Replacements in a minibinder against an Ideonella copper-binding protein

The target is a copper-binding protein from Ideonella.

Target sequence: MHVLPRRHLIQATGGSLALLACGLSLAHGSQLGDLTLDHPYAIPSAPGTTEGFAYLRLLRNSGRQTDRLLGGHTPVASAVLIQQREAQTWRSVDGLPIAAQSELPLRHDGAWRLSLQGLKAPLQAGDRFPLTLRFERSGSIELRVWVQQPRHTAA

Starting binder: QGELRYARRQFREERRDMRRDFERSMRRLREEMRAEGGGSGEAQRELRQEMRDARRYYREDFRENYREFLRRWRALQRAQAAQAYQ

This is the structural model for those sequences.
Amino acid sequence: MHVLPRRHLIQATGGSLALLACGLSLAHGSQLGDLTLDHPYAIPSAPGTTEGFAYLRLLRNSGRQTDRLLGGHTPVASAVLIQQREAQTWRSVDGLPIAAQSELPLRHDGAWRLSLQGLKAPLQAGDRFPLTLRFERSGSIELRVWVQQPRHTAA
Amino acid sequence: QGELRYARRQFREERRDMRRDFERSMRRLREEMRAEGGGSGEAQRELRQEMRDARRYYREDFRENYREFLRRWRALQRAQAAQAYQ
Repeated sequence: MHVLPRRHLIQATGGSLALLACGLSLAHGSQLGDLTLDHPYAIPSAPGTTEGFAYLRLLRNSGRQTDRLLGGHTPVASAVLIQQREAQTWRSVDGLPIAAQSELPLRHDGAWRLSLQGLKAPLQAGDRFPLTLRFERSGSIELRVWVQQPRHTAA
Repeated sequence: QGELRYARRQFREERRDMRRDFERSMRRLREEMRAEGGGSGEAQRELRQEMRDARRYYREDFRENYREFLRRWRALQRAQAAQAYQ
């Protein structure tokens, strides 16, 4: 006799409540379940390229279980890749784990970035665009990404 | 001494860029607010929240940029003092 777990009923309710709670975050960011996504931004794209990059000031998981960023999509690009810095190059990865009770900066001078492949137009400072991110446990969230000049910040 | 001057110039450029980015963002949000003028209250509330977020991000970026500049400035001054001692 095989008994399958009845897990999918629980997830239908969590997504709606997480979106409604975003305005109440003490950390001042977009909230998706136990995840806080703070200050999404991009930098202007280089002249003559169709690749752009998006970042987060901070990604926090206040939950008790690891979550994983699986990818995303945006109307301003053909694809979104998660990339990890390896010395002087970048490697695309299938997912970015965010450990329970942890936070991870995804800044432009850090070890991670979101590559926006096939930009439909150059990213210019002051632009704003939607970016949907997909997480393994917490579901999906649409962020408003701000294009801003890069800054010298502590790693 | 050139390092101190470079650090100060870079800080001023970054501050100017932050203000320009913020002003452009706010201008575009105000334009969207006007386009939503007689529209739904939900759309206007969302745009107001985005404007609040933009103001918060600008203030956070400015504070971080200033603190990082001060850290670099103090570190450069300490390095110059150490060289003068030797």

All structures and binding outcomes here were predicted by computation, not measured.

The first mutant was E60Y + D61E, in binder helix 2. E60 sat near the like-charged target D38, and D61 grazed target H39, Q148 and R151. The predicted result was a setback. Y60 met target H39 and E61 paired with target R57 and R151, but the binder shifted, and its D21 lost a salt bridge to target R151. The local gains perhaps cost more elsewhere.

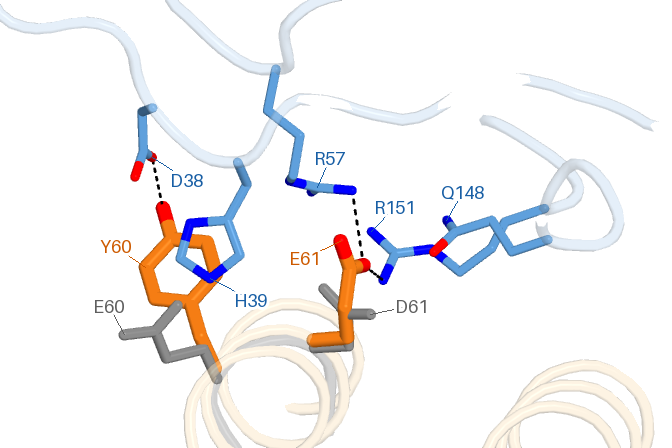
E60Y + D61E near target D38, H39, R57 and R151, with old side chains gray, new ones orange and target residues blue. Only one of the repeated predictions is pictured each time, with dashes for its possible hydrogen bonds; the discussion ignores those that don't recur across predictions.

E68->K reversed a helix 2 charge that lay against target T153 and A154. The computed call was unfavorable. K68 still touched target T153 but sat near target R107, and repulsion between the positive charges may explain why the binder moved.

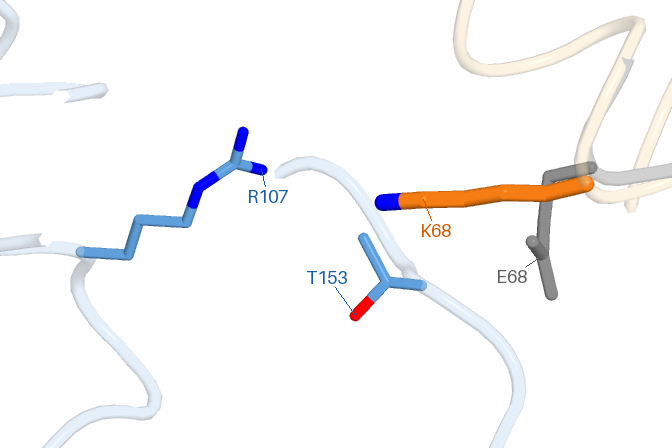
E68->K with target R107 and T153.

Next came Q10->H + R28->Y + E60->N + D61->Q. In helix 1, Q10 hydrogen-bonded to target H152, while R28 bonded to the target G126 backbone and paired with target D127. The binder was predicted to bind far worse, with no reliable placement. Losing the salt bridge was one possible cause among several.

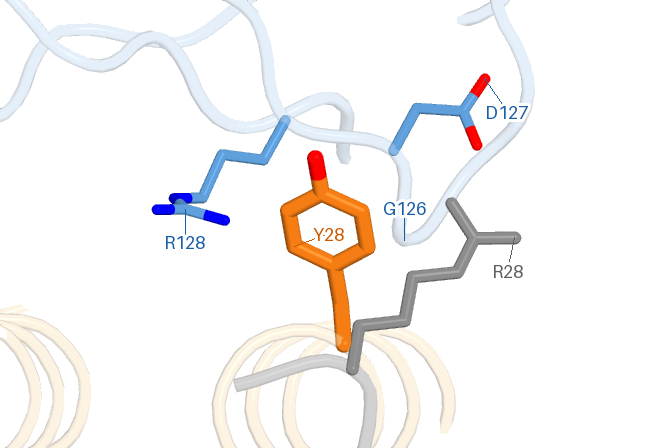
R28->Y laid onto the earlier pose, with target G126, D127 and R128.

E14->M + R24->K changed two helix 1 residues that hydrogen-bonded to target H152 and the target A125 backbone, respectively. This binder was expected to engage less tightly than the running best. Neither new side chain held a steady contact and the pose shifted, suggesting that at least one of those bonds helped position the helix.

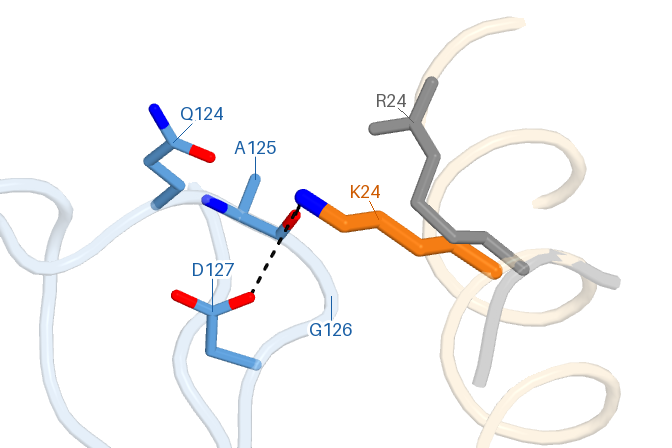
R24->K with target A125, G126 and D127.

E50->V + Y57->M altered helix 2, where E50 formed salt bridges with target R128 and R144, and Y57 lay against target H39 and W146. Computationally, it compared very unfavorably with the running best. No dependable complex emerged, plausibly because a complementary charge and an aromatic ring went at once.

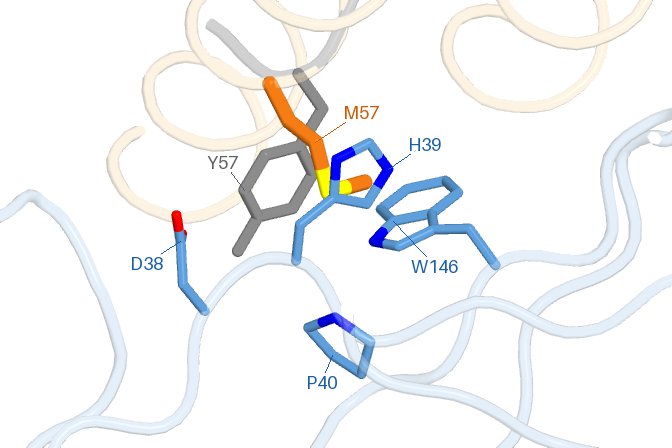
Y57->M laid onto the earlier pose, with target H39, P40 and W146.

E14->Y + E50->R replaced the glutamates facing target H152 and the target R128/R144 pair. The prediction was a large setback, with no trustworthy pose. An arginine facing two arginines would likely be repelled, though Y14 may have contributed.

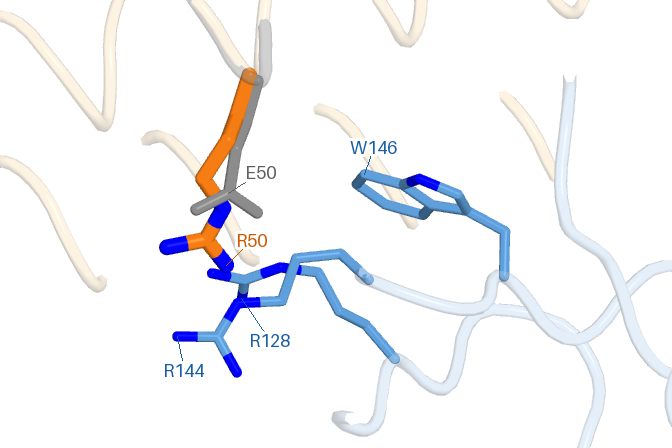
E50->R laid onto the earlier pose, with target R128, R144 and W146.

Q10->D + E14->D shortened two side chains that hydrogen-bonded to target H152. The computed call was favorable, and this became the running best. D10 kept only contact with that histidine, while D14 bonded to both its side chain and backbone and touched target R151. Binder E64 also gained a salt bridge to that arginine as D21 lost one. A shorter acid may fit this loop more closely.

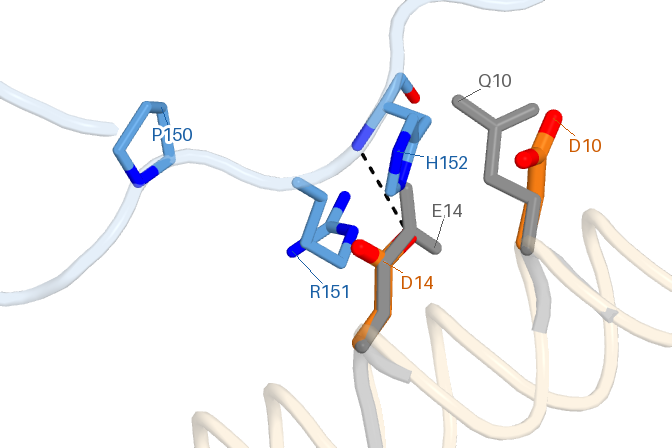
Q10->D + E14->D with target P150, R151 and H152.

E68->H removed an acid that by then paired with target R151. The binder was predicted to bind better, and the replacement was kept. H68 rested against target T153, and binder D21 regained its salt bridge to target R151. Being mostly uncharged, histidine presumably avoided the repulsion lysine had faced.

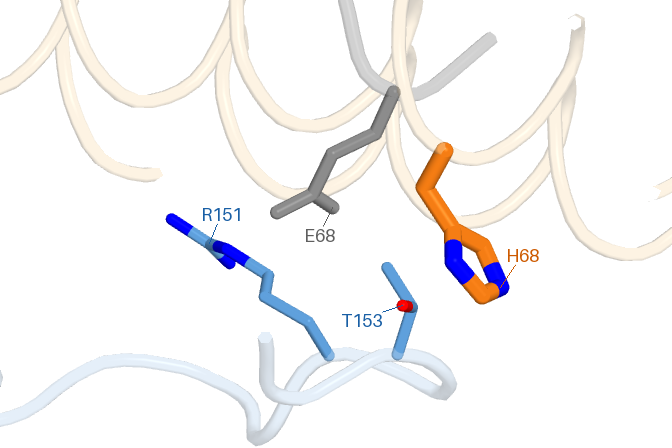
E68->H with target R151 and T153.

D17->N + R28->K involved helix 1 residues touching target Q149 and target G126/D127, respectively. This binder was modelled as engaging more tightly than the running best and took its place. N17 kept its contact, and K28 kept the salt bridge to target D127 without the backbone hydrogen bond. Binder L29 gained contact with target R128, and E50 with target W146, but the contacts did not clearly explain the improvement.

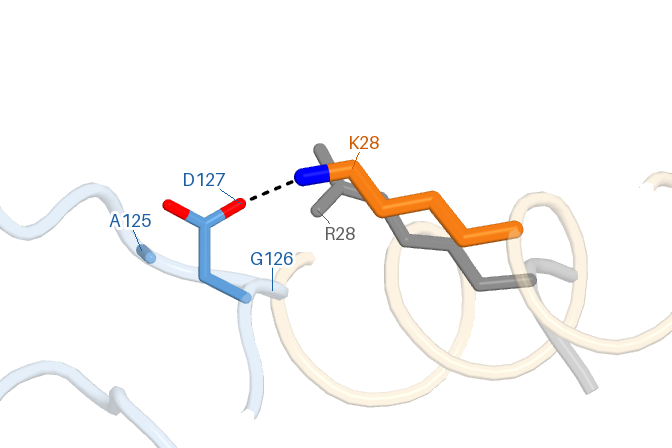
R28->K with target A125, G126 and D127.

Y57->F + N65->S changed the ring against target H39 and W146 and a helix 2 residue touching target R151. Computationally, it bound comparably to the running best, which stayed. The pose shifted and S65 made no lasting contact, but F57 kept both partners, suggesting that the hydroxyl was dispensable.

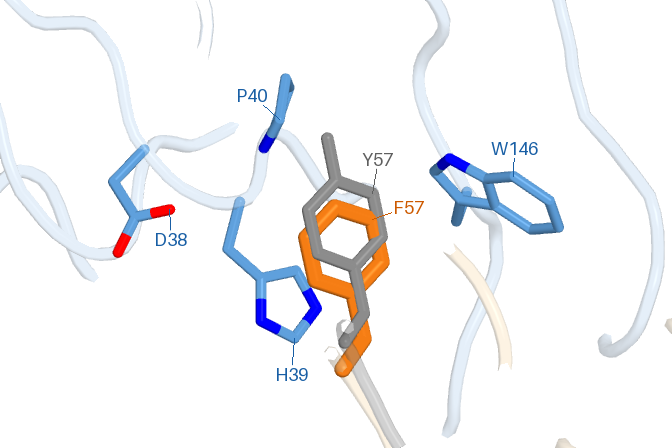
Y57->F with target H39, P40 and W146.

R45->D + D61->K + E64->Q + N65->W all fell in helix 2. R45 had no stable partner, D61 brushed target H39, R57 and Q148, E64 paired with target R57, R107 and R151, and N65 touched target R151. The predicted result was a severe setback, with no credible placement. Removing two acids and adding a lysine probably suited this arginine-rich patch poorly.

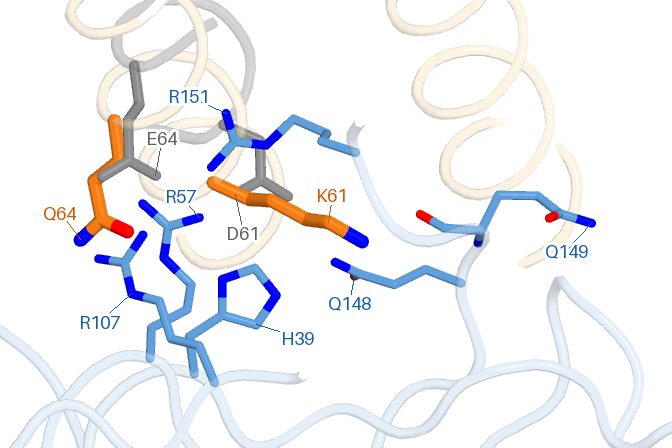
D61->K and E64->Q laid onto the earlier pose, with target R57, R107 and R151.

In R24->F + E50->W, the old arginine only skimmed target A125 and G126, while the glutamate paired with target R128 and R144. The computed call was unfavorable. F24 touched target G126, and W50 spread over target R128, F129, R144 and W146, but the added surface apparently did not make up for the lost salt bridges.

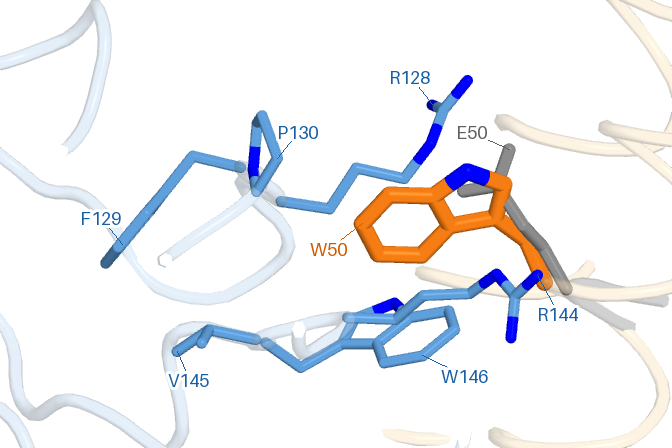
E50->W with target R128, F129, R144 and W146.

Then came R20->S + E50->D + D53->E + Q77->L. R20 and Q77 had no regular target contact, E50 bridged the same arginines, and D53 just reached target W146. The binder was predicted to bind better and became the running best. D50 kept both salt bridges, the longer E53 lay against target W146 and hydrogen-bonded to it, and S20 and L77 stayed clear. The new bond may have helped, though no replacement was tested alone.

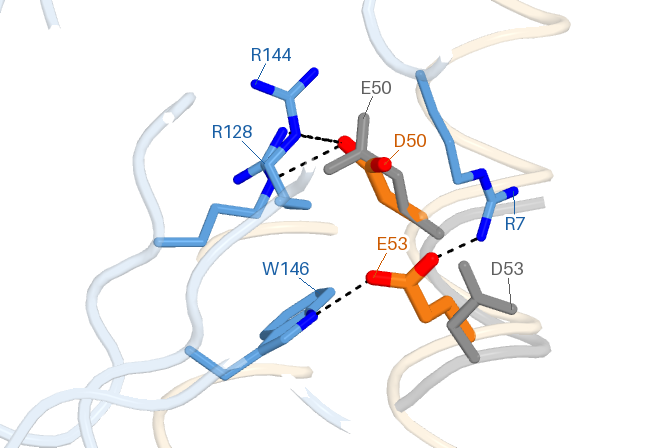
E50->D and D53->E with target R128, R144 and W146.

E46->D + E53->T shortened helix 2 residues touching target R6 and W146, respectively. This binder was expected to engage about as tightly as the running best and was not kept. D46 lost its contact, and T53 touched the tryptophan without hydrogen-bonding. That bond thus seemed optional, although new salt bridges from binder D21 and E60 may have compensated.

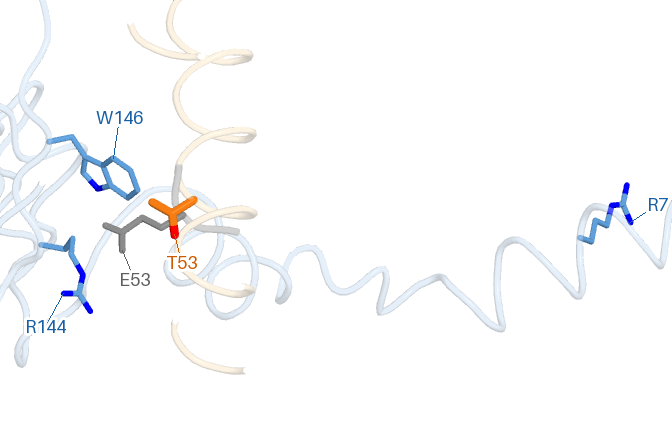
E53->T with target R7, R144 and W146.

In D21->N + N65->Y, the old aspartate touched target Q148 and bonded to both the backbone and side chain of target Q149, while N65 grazed target R151. Computationally, it compared very unfavorably with the running best. N21 kept only the backbone hydrogen bond, Y65 leaned on target R151, and binder Y58 and D61 lost target Q148. Either the missing charge or the added bulk could have disturbed this loop.

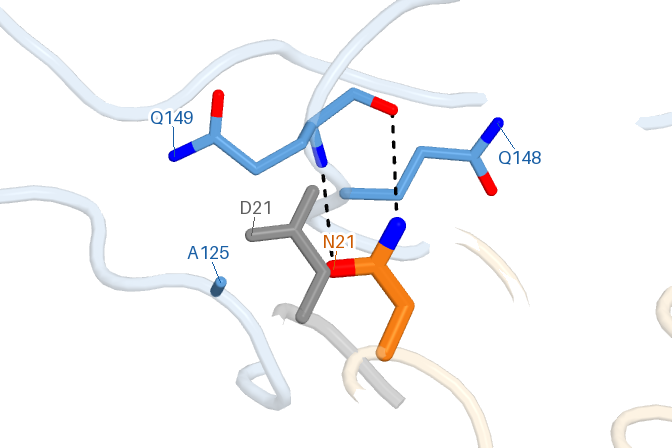
D21->N with target A125, Q148 and Q149.

D50->Y + E64->Q removed acids paired with target R128/R144 and R107/R151, respectively. The prediction was a large setback. Y50 hydrogen-bonded to target R144 and Q64 to target R57, but the binder shifted and its E53 left target W146. Neutral hydrogen bonds seemed poor substitutes for the salt bridges.

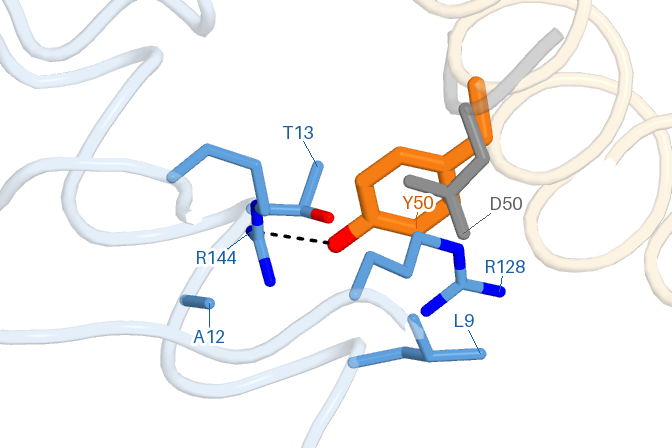
D50->Y with target R128 and R144.

D14->A + D50->Y + Y57->S + E60->N changed the residues at target H152, R128/R144, H39/P40/W146 and D38, in that order. The computed call was strongly unfavorable, with no reliable pose. Any relief of repulsion at binder position 60 was probably outweighed by removing several anchors.

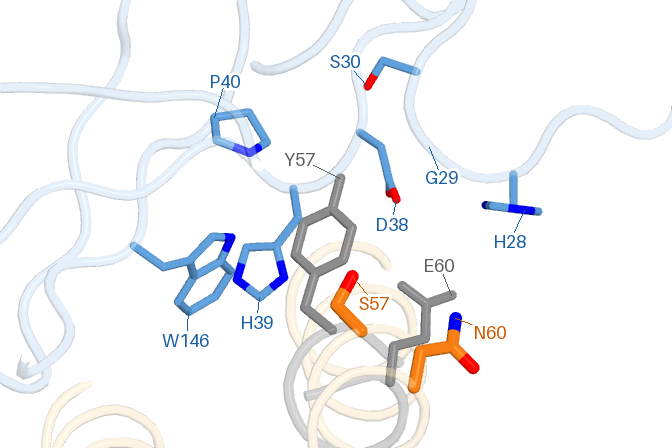
Y57->S and E60->N laid onto the earlier pose, with target D38, H39, P40 and W146.

The best design carried Q10->D + E14->D + D17->N + R20->S + R28->K + E50->D + D53->E + E68->H + Q77->L. It was predicted to bind far better than the start, with a confidently modelled interface.

Final binder: QGELRYARRDFREDRRNMRSDFERSMRKLREEMRAEGGGSGEAQRELRQDMREARRYYREDFRENYRHFLRRWRALLRAQAAQAYQ

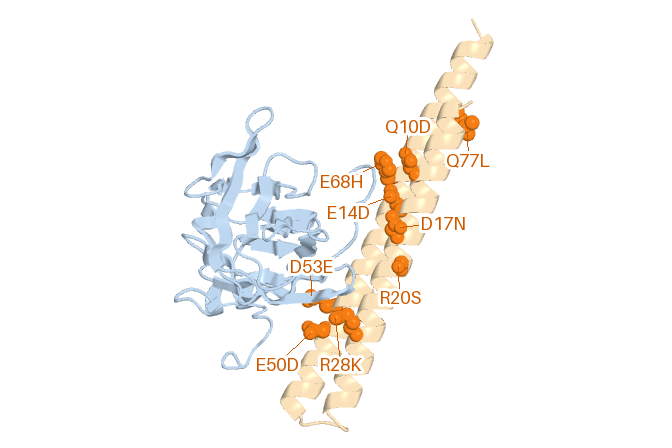
The final complex, with the target pale blue, the binder pale orange and side chains that differ from the start as orange spheres.

The predictions favored acids facing this target's arginines: binder position 50, with E32 nearby, at target R128/R144, and positions 61 and 64 at target R57, R107 and R151. They also favored aspartates at binder 14 and 21 for the target Q149 to H152 loop, a positive residue at 28 for target D127, and an aromatic ring at 57 against target H39 and W146. Binder S25, L29, E53 and A54 completed the cover over that tryptophan.

The changes to avoid were lysine at binder 68, where histidine did better, loss of the acid at 50 or 64, loss of the ring at 57, and large aromatics at 65. Except at position 68, this evidence came from combined replacements, so individual contributions remained inferences.